# Mutating a minibinder against a phospholipase A2-like domain

The target was a phospholipase A2-like domain-containing protein from Bacillales.

Target sequence: MRRQRKAAFCFPGGYRWCGPGCSGPGEPINDVDAICKEHDLCYRRTGDHCKCDQAFLERMQLKIDPTTVKGRHARTMYHYMRYQSLFTCGFRKM

Starting minibinder: SPEEIIERFREFEEAMEEHFRDLAERYIERYGRSGEERAEERERFARIFRSMAEIIREEMLEDLREEERRRQQ

Computed backbone of the complex, before any changes:
């Protein structure tokens, strides 16, 4: 089964849904990973990449906590999506 | 292991570069009307990826520190 999937480069730490080409399978390992899954599903469901990215940013920001491993990972994913949204939302927004 | 952590982050950084390159090229295809506009956007991509690479590197260093603590326990 896994030999037929595209190479998935999920964020280190056991994540299943966070990262380029990283789309499961399996249950998210924590709520940070769950936010990544919801983002993947949002892309599939709506195709509105800018709106999906913005929703991701709002949710992930609430998980940032430099005192925990998960919270540090949330910070990294937040910045990753900040940079991605510059391309999906464009600089002319607002 | 430290070597495993370094390799996983190296792989992740490579995937991230490919991902942002693809994203930038799609953006340029959609919005870049001239060769000058396309060159400007490619340069912006390079700056953004360098910033992202630094963030990934800092995360790797923190994971290496955690591995050191675990090995001492």
């Amino acid at each position: 089964m896994r030999r037929q999937r595209k190479a998935a480069f999920c964020f280190p730490g056991g994540y299943r849904w966070c990262g380029p080409g990283c789309s499961g399978p399996g249950e998210p390992i924590n709520d940070v990973d769950a936010i990544c899954k919801e983002h993947d599903l949002c892309y599939r469901r709506t195709g509105d990449h800018c709106k999906c990215d913005q929703a991701f940013l709002e949710r992930m920001q609430l998980k940032i906590d430099p005192t925990t491993v998960k919270g540090r990972h949330a910070r990294t994913m937040y910045h990753y999506m900040r940079y991605q949204s510059l391309f999906t939302c464009g600089f002319r927004k607002m | 292991s430290p070597e495993e952590i370094i390799e996983r982050f190296r792989e992740f950084e490579e995937a991230m570069e490919e991902h942002f390159r693809d994203l930038a090229e799609r953006y340029i295809e959609r919005y870049g009307r001239s060769g000058e506009e396309r060159a400007e956007e490619r340069e912006r991509f390079a700056r953004i990826f360098r910033s992202m690479a630094e963030i990934i590197r800092e995360e790797m260093l923190e994971d290496l520190r955690e591995e050191e603590r675990r090995r001492q326990q």

All structures and changes in binding were predicted by computer, and none was measured in the laboratory.

## The aromatic face of helix 1

The Glu11Tyr+Phe12Gln variant showed far weaker predicted binding than the starting design. In the binder's first helix, Glu11 had only grazed target Phe9, whereas Phe12 had nestled against target Phe9, Cys10, Phe11, Pro12 and Pro20. The variant could not be placed reliably on the target, so its contacts were unknown. A polar amide was probably a poor substitute for a ring among these nonpolar loop residues, although the effects of the two mutations could not be separated.

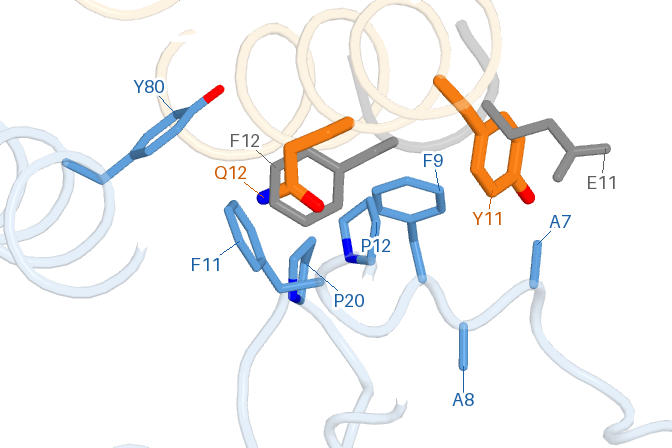
Glu11Tyr+Phe12Gln, with old side chains in gray, new ones in orange, and target residues including Phe9, Phe11, Pro12 and Pro20 in blue. Here and below, any dashes link polar atoms that lie close in one sampled model; the discussion ignores those that don't recur across predictions.

Where His19Phe+Phe20Trp was introduced, predicted affinity fell below that of the starting design. Binder His19 had touched target Pro20 and Tyr80 and formed a hydrogen bond to target Gln84. Phenylalanine, which has no polar ring atoms, kept only Pro20. At binder position 20, tryptophan retained target Gln84 and Phe87 but gave up Tyr80 and Tyr83. The larger rings thus reached less of the target, and either the missing bond or the reduced packing could have explained the loss.

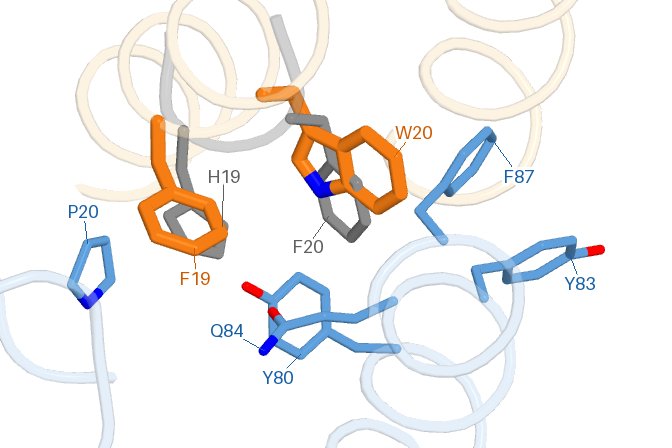
His19Phe+Phe20Trp beside target Pro20, Tyr80, Tyr83, Gln84 and Phe87.

## The acidic stretch of helix 2

The predicted outcome of Glu59Met for engagement of the target was a loss relative to the starting design. Binder Glu59 had formed a salt bridge with target Arg72 and a hydrogen bond to target His73. Uncharged methionine made neither and lay against target Arg75 and Thr76 instead, while binder Arg8 and Phe9 lost contact with target Pro12 and Phe11, respectively. In this sequence, the new packing apparently did not repay what was given up.

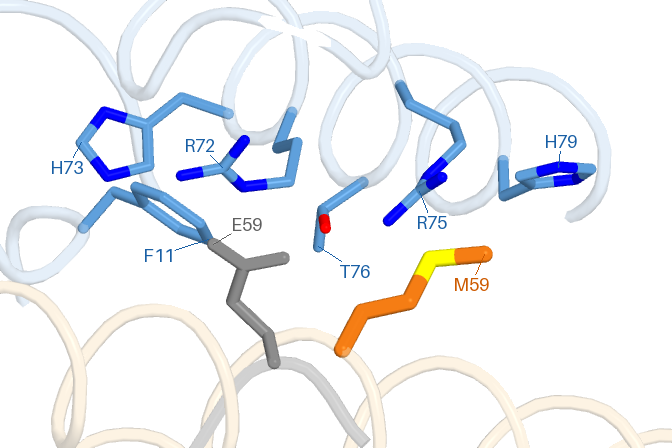
Glu59Met with target Arg72, His73, Arg75 and Thr76.

## Helix 1 along the target's loops and helix

If tested, Arg8Met+Ala15Trp would be expected to come out far behind the starting design. Binder Arg8 had rested on target Pro12, and binder Ala15 on target Phe9. No dependable arrangement of the mutated complex emerged. Tryptophan may have been too bulky for a site that had held a methyl group, but the loss of the arginine could also have mattered.

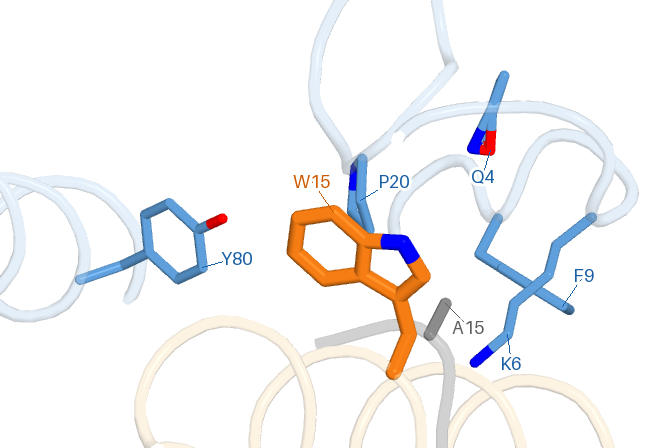
Ala15Trp near target Phe9, Pro20 and Tyr80.

The Ala15Gly variant's predicted affinity appeared higher than that of the starting design, and it became the best design so far. Without the methyl group that had pressed on target Phe9, binder position 15 only brushed target Phe9 and Pro20, but binder Phe12 now reached target Tyr80. Glycine usually costs a helix some stability. Here, removing the side chain may have let the neighboring ring settle more closely, a reading consistent with the poor result for tryptophan.

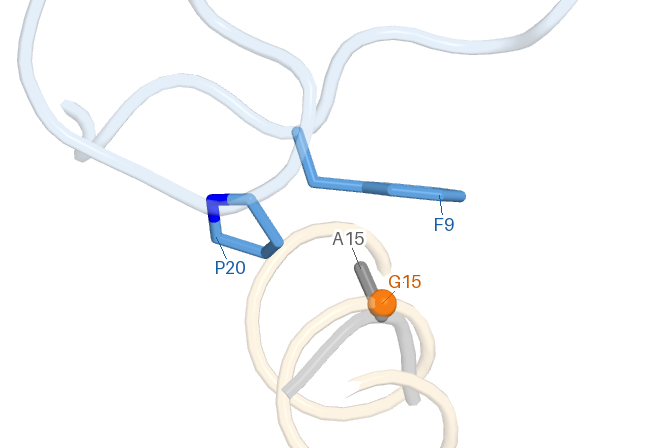
Ala15Gly beside target Phe9 and Pro20.

With Gly15 carried forward, the Phe12Leu variant showed reduced predicted binding and was not kept. Binder Phe12 had contacted target Phe9, Cys10, Phe11, Pro12, Pro20 and Tyr80, of which leucine retained only Phe11. Binder Phe20 also parted from target Tyr83 and Gln84. Hydrophobicity alone evidently did not reproduce the packing, perhaps because a short, branched side chain could not span the same surface as a flat ring.

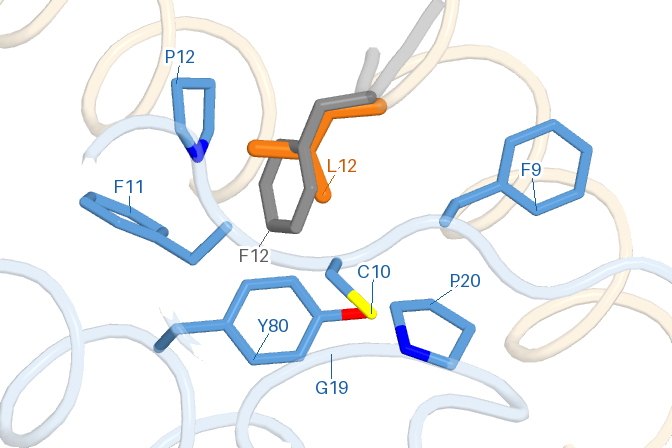
Phe12Leu among target Phe9, Cys10, Phe11, Pro12, Pro20 and Tyr80.

## The patch around target Phe87

Where Leu23Arg was made, modelled affinity dropped far below that of the best design so far. Leu23, in binder helix 1, had packed against target Gln84 and Phe87, while arginine merely skimmed these residues and Thr88. The hydrogen bond from binder His19 to target Gln84 disappeared too. A long, charged side chain is costly to shield from water, and it probably made a poor partner for the target's phenyl ring.

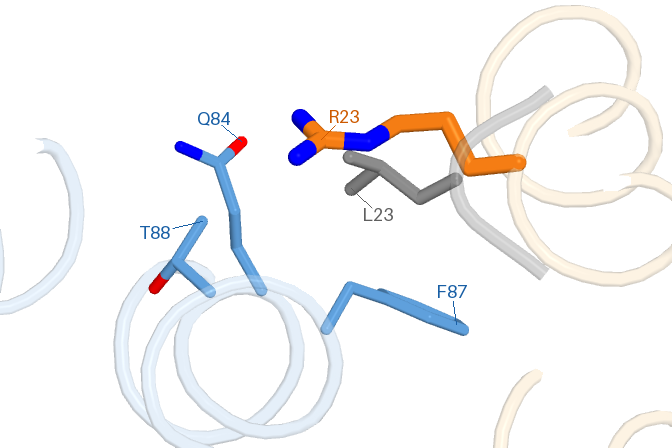
Leu23Arg with target Gln84, Phe87 and Thr88.

The computed outcome of Phe45Asn+Gln72Arg was an improvement in binding, and both helix 2 mutations joined Gly15 in the best design so far. Binder Phe45 had touched target Phe87 and Phe91, and the smaller, polar asparagine kept only Phe87. Binder position 72 had no lasting contact with the target before or after. Binder Tyr27 and Arg44 also lost target Phe91, and Arg44 came near the like charge of target Arg92. These contacts did not explain the gain, and neither mutation could be credited alone.

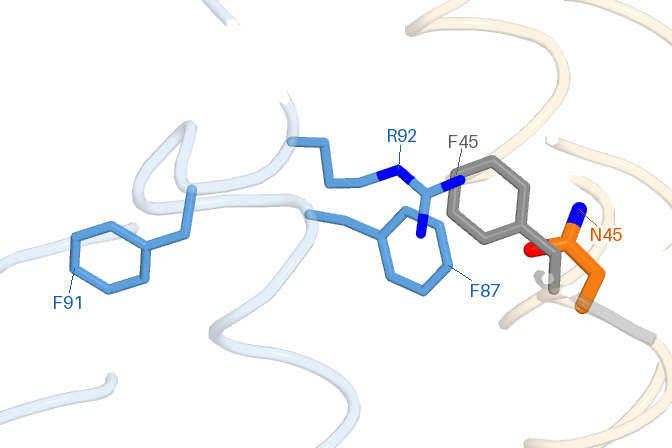
Phe45Asn near target Phe87, Phe91 and Arg92.

## Helix 2 opposite target Arg72 and His73

In a binding test, Glu59Tyr would be expected to trail the best design so far by a wide margin. The binder's glutamate had provided a salt bridge to target Arg72 and hydrogen bonds to target His73 and Thr76. Tyrosine exchanged these for packing against target Arg75, Thr76 and His79. Binder Ile56 also took over target Thr76 and His79 from binder Ile55, suggesting that the large ring altered how the helices met.

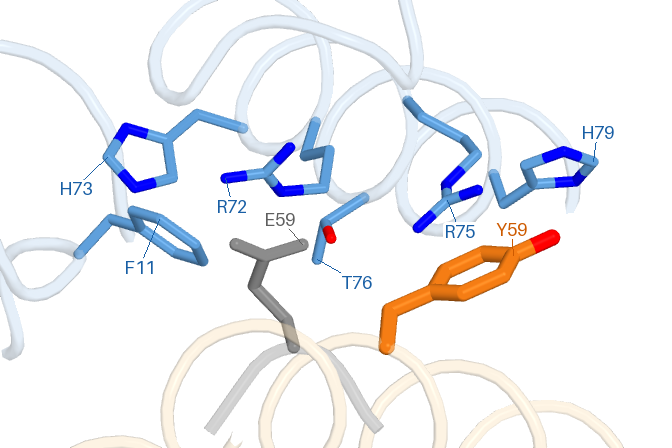
Glu59Tyr beside target Arg72, His73, Arg75, Thr76 and His79.

Judging from the prediction, the affinity of Phe9Leu+Glu59Ser was much lower than that of the best design so far. Binder Phe9 had leaned on target Pro12, which leucine scarcely reached. Serine at binder position 59 formed a hydrogen bond to target Arg75 in place of glutamate's links to target Arg72, His73 and Thr76. Both replacements may have been too short to maintain the original contacts, but their shares in the loss were unresolved.

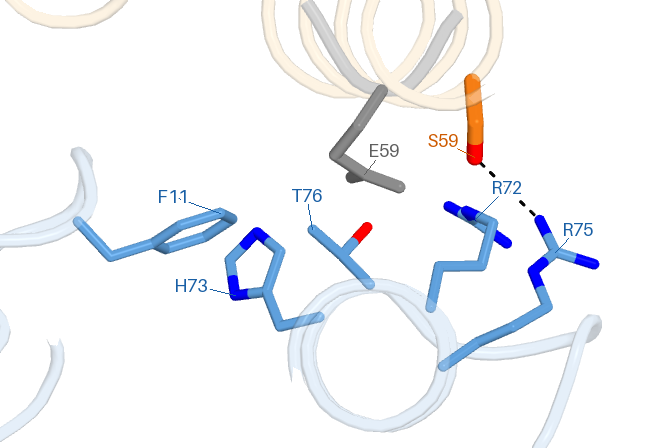
Glu59Ser with target Arg72, His73, Arg75 and Thr76.

## The two ends of the interface

The Leu23Phe+Tyr27Arg variant showed greatly reduced binding in the prediction and was set aside. Late in helix 1, binder position 23 exchanged target Gln84 and Phe87 for target His49 and Thr88. Binder Tyr27 had lain against target Arg92 and hydrogen-bonded to its backbone, whereas arginine touched target Phe91. As with Leu23Arg, binder His19 lost its bond to target Gln84. The recurrence suggested that leucine's shape suited this site, though the mutation at position 27 may have contributed.

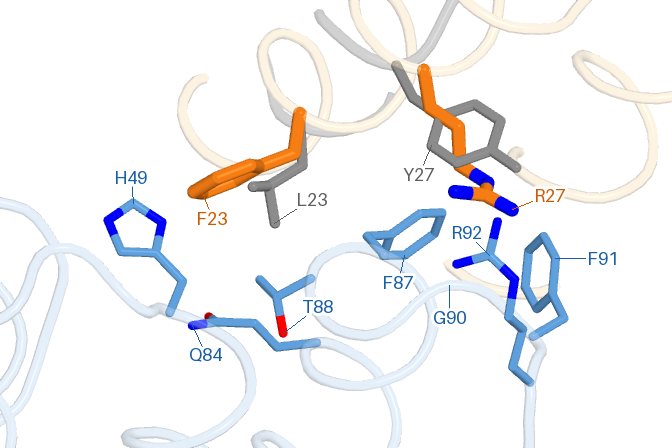
Leu23Phe+Tyr27Arg among target His49, Gln84, Phe87, Thr88, Phe91 and Arg92.

Where Asp63Asn was made in helix 2, predicted affinity fell steeply from that of the best design so far. Binder Asp63 had formed a salt bridge with target Arg72 and a hydrogen bond to target His73. Asparagine, similar in size but neutral, offered only a hydrogen bond to that arginine. The binder shifted on the target, and its Phe20 and Ser51 left target Phe87 and Tyr83, respectively. The negative charge may therefore have helped to position the whole binder.

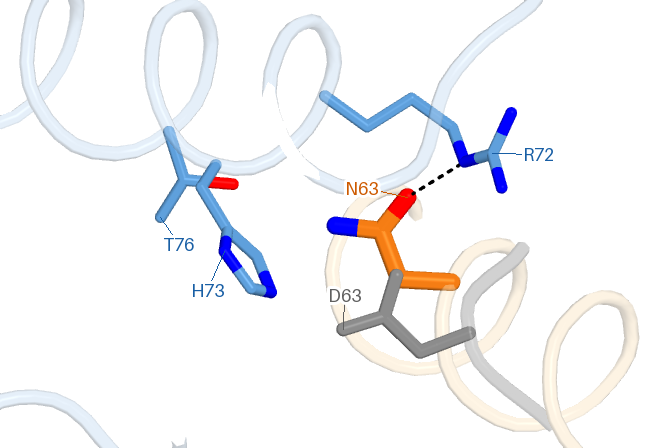
Asp63Asn with target Arg72, His73 and Thr76, the old binder superimposed on the new pose.

For Gly32Ala+Glu59Met, the predicted outcome was better engagement of the target, and both mutations were added to the best design so far. Binder position 32, in a loop, made no persistent target contact as either residue. Methionine gave up the salt bridge and hydrogen bonds of binder Glu59 but packed against target Phe11, His73 and Thr76. Binder Glu62 gained a salt bridge to target Arg75, while binder Asp63 lost its bridge to target Arg72.

Glu59Met alone had been unfavorable in the starting design, where it did not pack against target Phe11. Its flexible, nonpolar chain may have found a better fit alongside the accumulated mutations, or alanine may have helped by stiffening the loop. The paired change could not distinguish these possibilities.

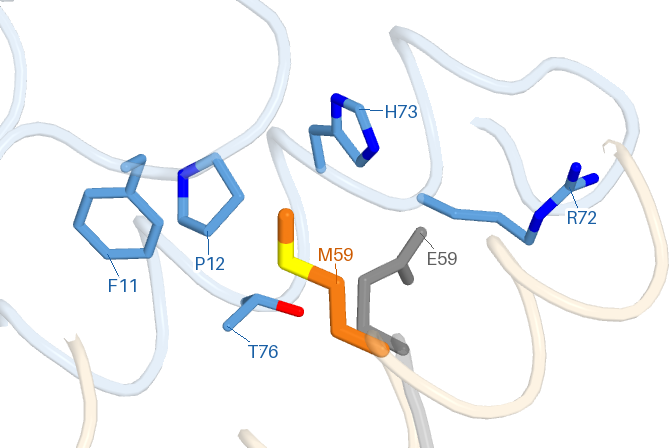
Glu59Met beside target Phe11, Arg72, His73 and Thr76.

## Helix 1 beside target Phe9 and Pro20

If tested, Phe12Leu+Glu14Arg would be expected to come out about level with the best design so far, and it was not adopted. Leucine at binder position 12 held target Phe9 and Phe11 but lost the ring's contacts with target Cys10 and Pro12. Binder position 14 reversed its charge without settling against the target in either form. The contacts did not reveal why the thinner packing was tolerated.

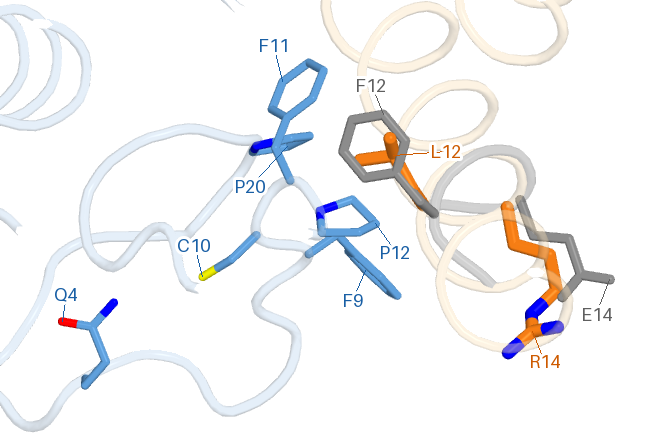
Phe12Leu+Glu14Arg near target Phe9, Cys10, Phe11 and Pro12.

With Phe12Leu alone, modelled affinity appeared far lower than that of the best design so far. Leucine again kept target Phe9 and Phe11 and lost Cys10 and Pro12, and new contacts from binder Ile56 to target Phe11 and Tyr80 seemingly did not compensate. Comparison with the preceding variant implied that Glu14Arg had offset the cost of losing the ring, although no direct contact accounted for this.

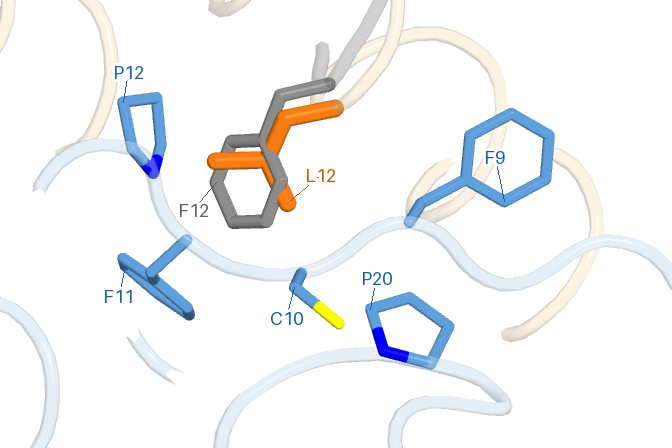
Phe12Leu with target Phe9, Cys10, Phe11, Pro12 and Pro20.

The Arg8Ile+His19Phe variant showed much poorer predicted binding than the best design so far. Binder Arg8 had been only in glancing contact with target Pro12, while binder His19 had touched target Pro20 and hydrogen-bonded to target Gln84. The variant's placement was too uncertain for new contacts to be read. Both variants containing His19Phe had now lost ground, hinting that the polar ring mattered, but each had carried a second mutation.

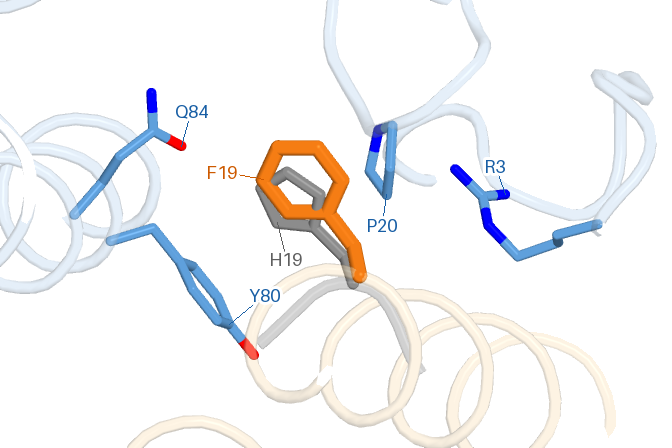
His19Phe near target Pro20, Tyr80 and Gln84.

## The beginning of helix 2

Where Glu37Asp was made, computed affinity dropped sharply, and the best design so far was retained. Neither acid at binder position 37 had a stable contact with the target. Nevertheless, the binder moved, its Phe20 and Ile48 lost target Phe87, and its Tyr27 traded target Gly90 for Thr88. Local contacts offered no explanation. Aspartate favors helices less than glutamate does, so an indirect effect on the binder's shape was possible.

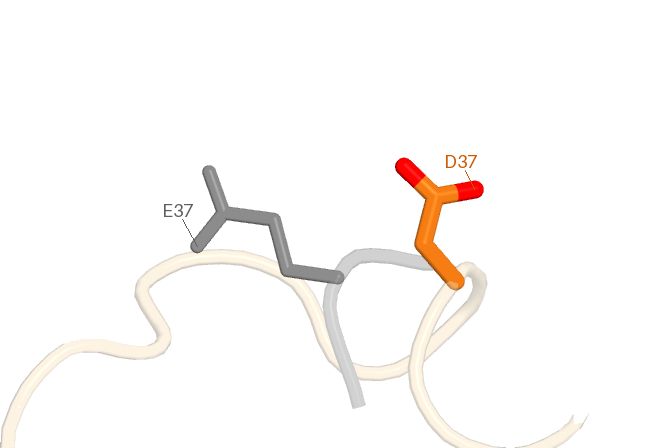
Glu37Asp in the binder, with no target residue near enough to be drawn.

## The interface as a whole

The best design overall carried Ala15Gly+Gly32Ala+Phe45Asn+Glu59Met+Gln72Arg. Its predicted binding was far better than that of the starting design, and its interface was modelled with confidence.

Final sequence: SPEEIIERFREFEEGMEEHFRDLAERYIERYARSGEERAEERERNARIFRSMAEIIREMMLEDLREEERRRRQ

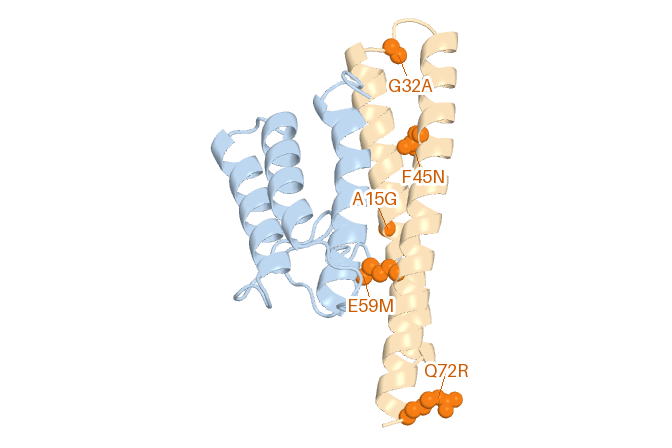
The final complex, with the target in pale blue, the binder in pale orange and the side chains that differ from the start as orange spheres.

On binder helix 1, the predictions favored a largely hydrophobic face of closely matched side chains. This meant phenylalanine at position 12 against the target loop from Phe9 to Pro12, minimal bulk at position 15, and histidine at position 19 to bond with target Gln84. Binder Phe20 and Leu23 covered the region around target Gln84 and Phe87. Binder Met16, together with Ile48, Met52 and Ile55 on helix 2, supplied further nonpolar packing, although these positions were never varied.

Toward the end of helix 2, the predictions favored acidic residues opposite target Arg72, His73 and Arg75. Binder Glu62 and Glu66 formed the final salt bridges, and binder Asp63 hydrogen-bonded to the histidine. Binder position 59 accommodated glutamate for polar bonds or, depending on the rest of the sequence, methionine for packing.

The predictions disfavored replacing binder Phe12 with leucine on its own, placing arginine at position 23 or tyrosine at 59, neutralizing Asp63, and shortening Glu37, even though it lay outside the interface. Less certainly, because the evidence came from paired mutations, they also argued against glutamine at binder position 12, serine at 59, and larger aromatic side chains at 15, 19, 20 and 23.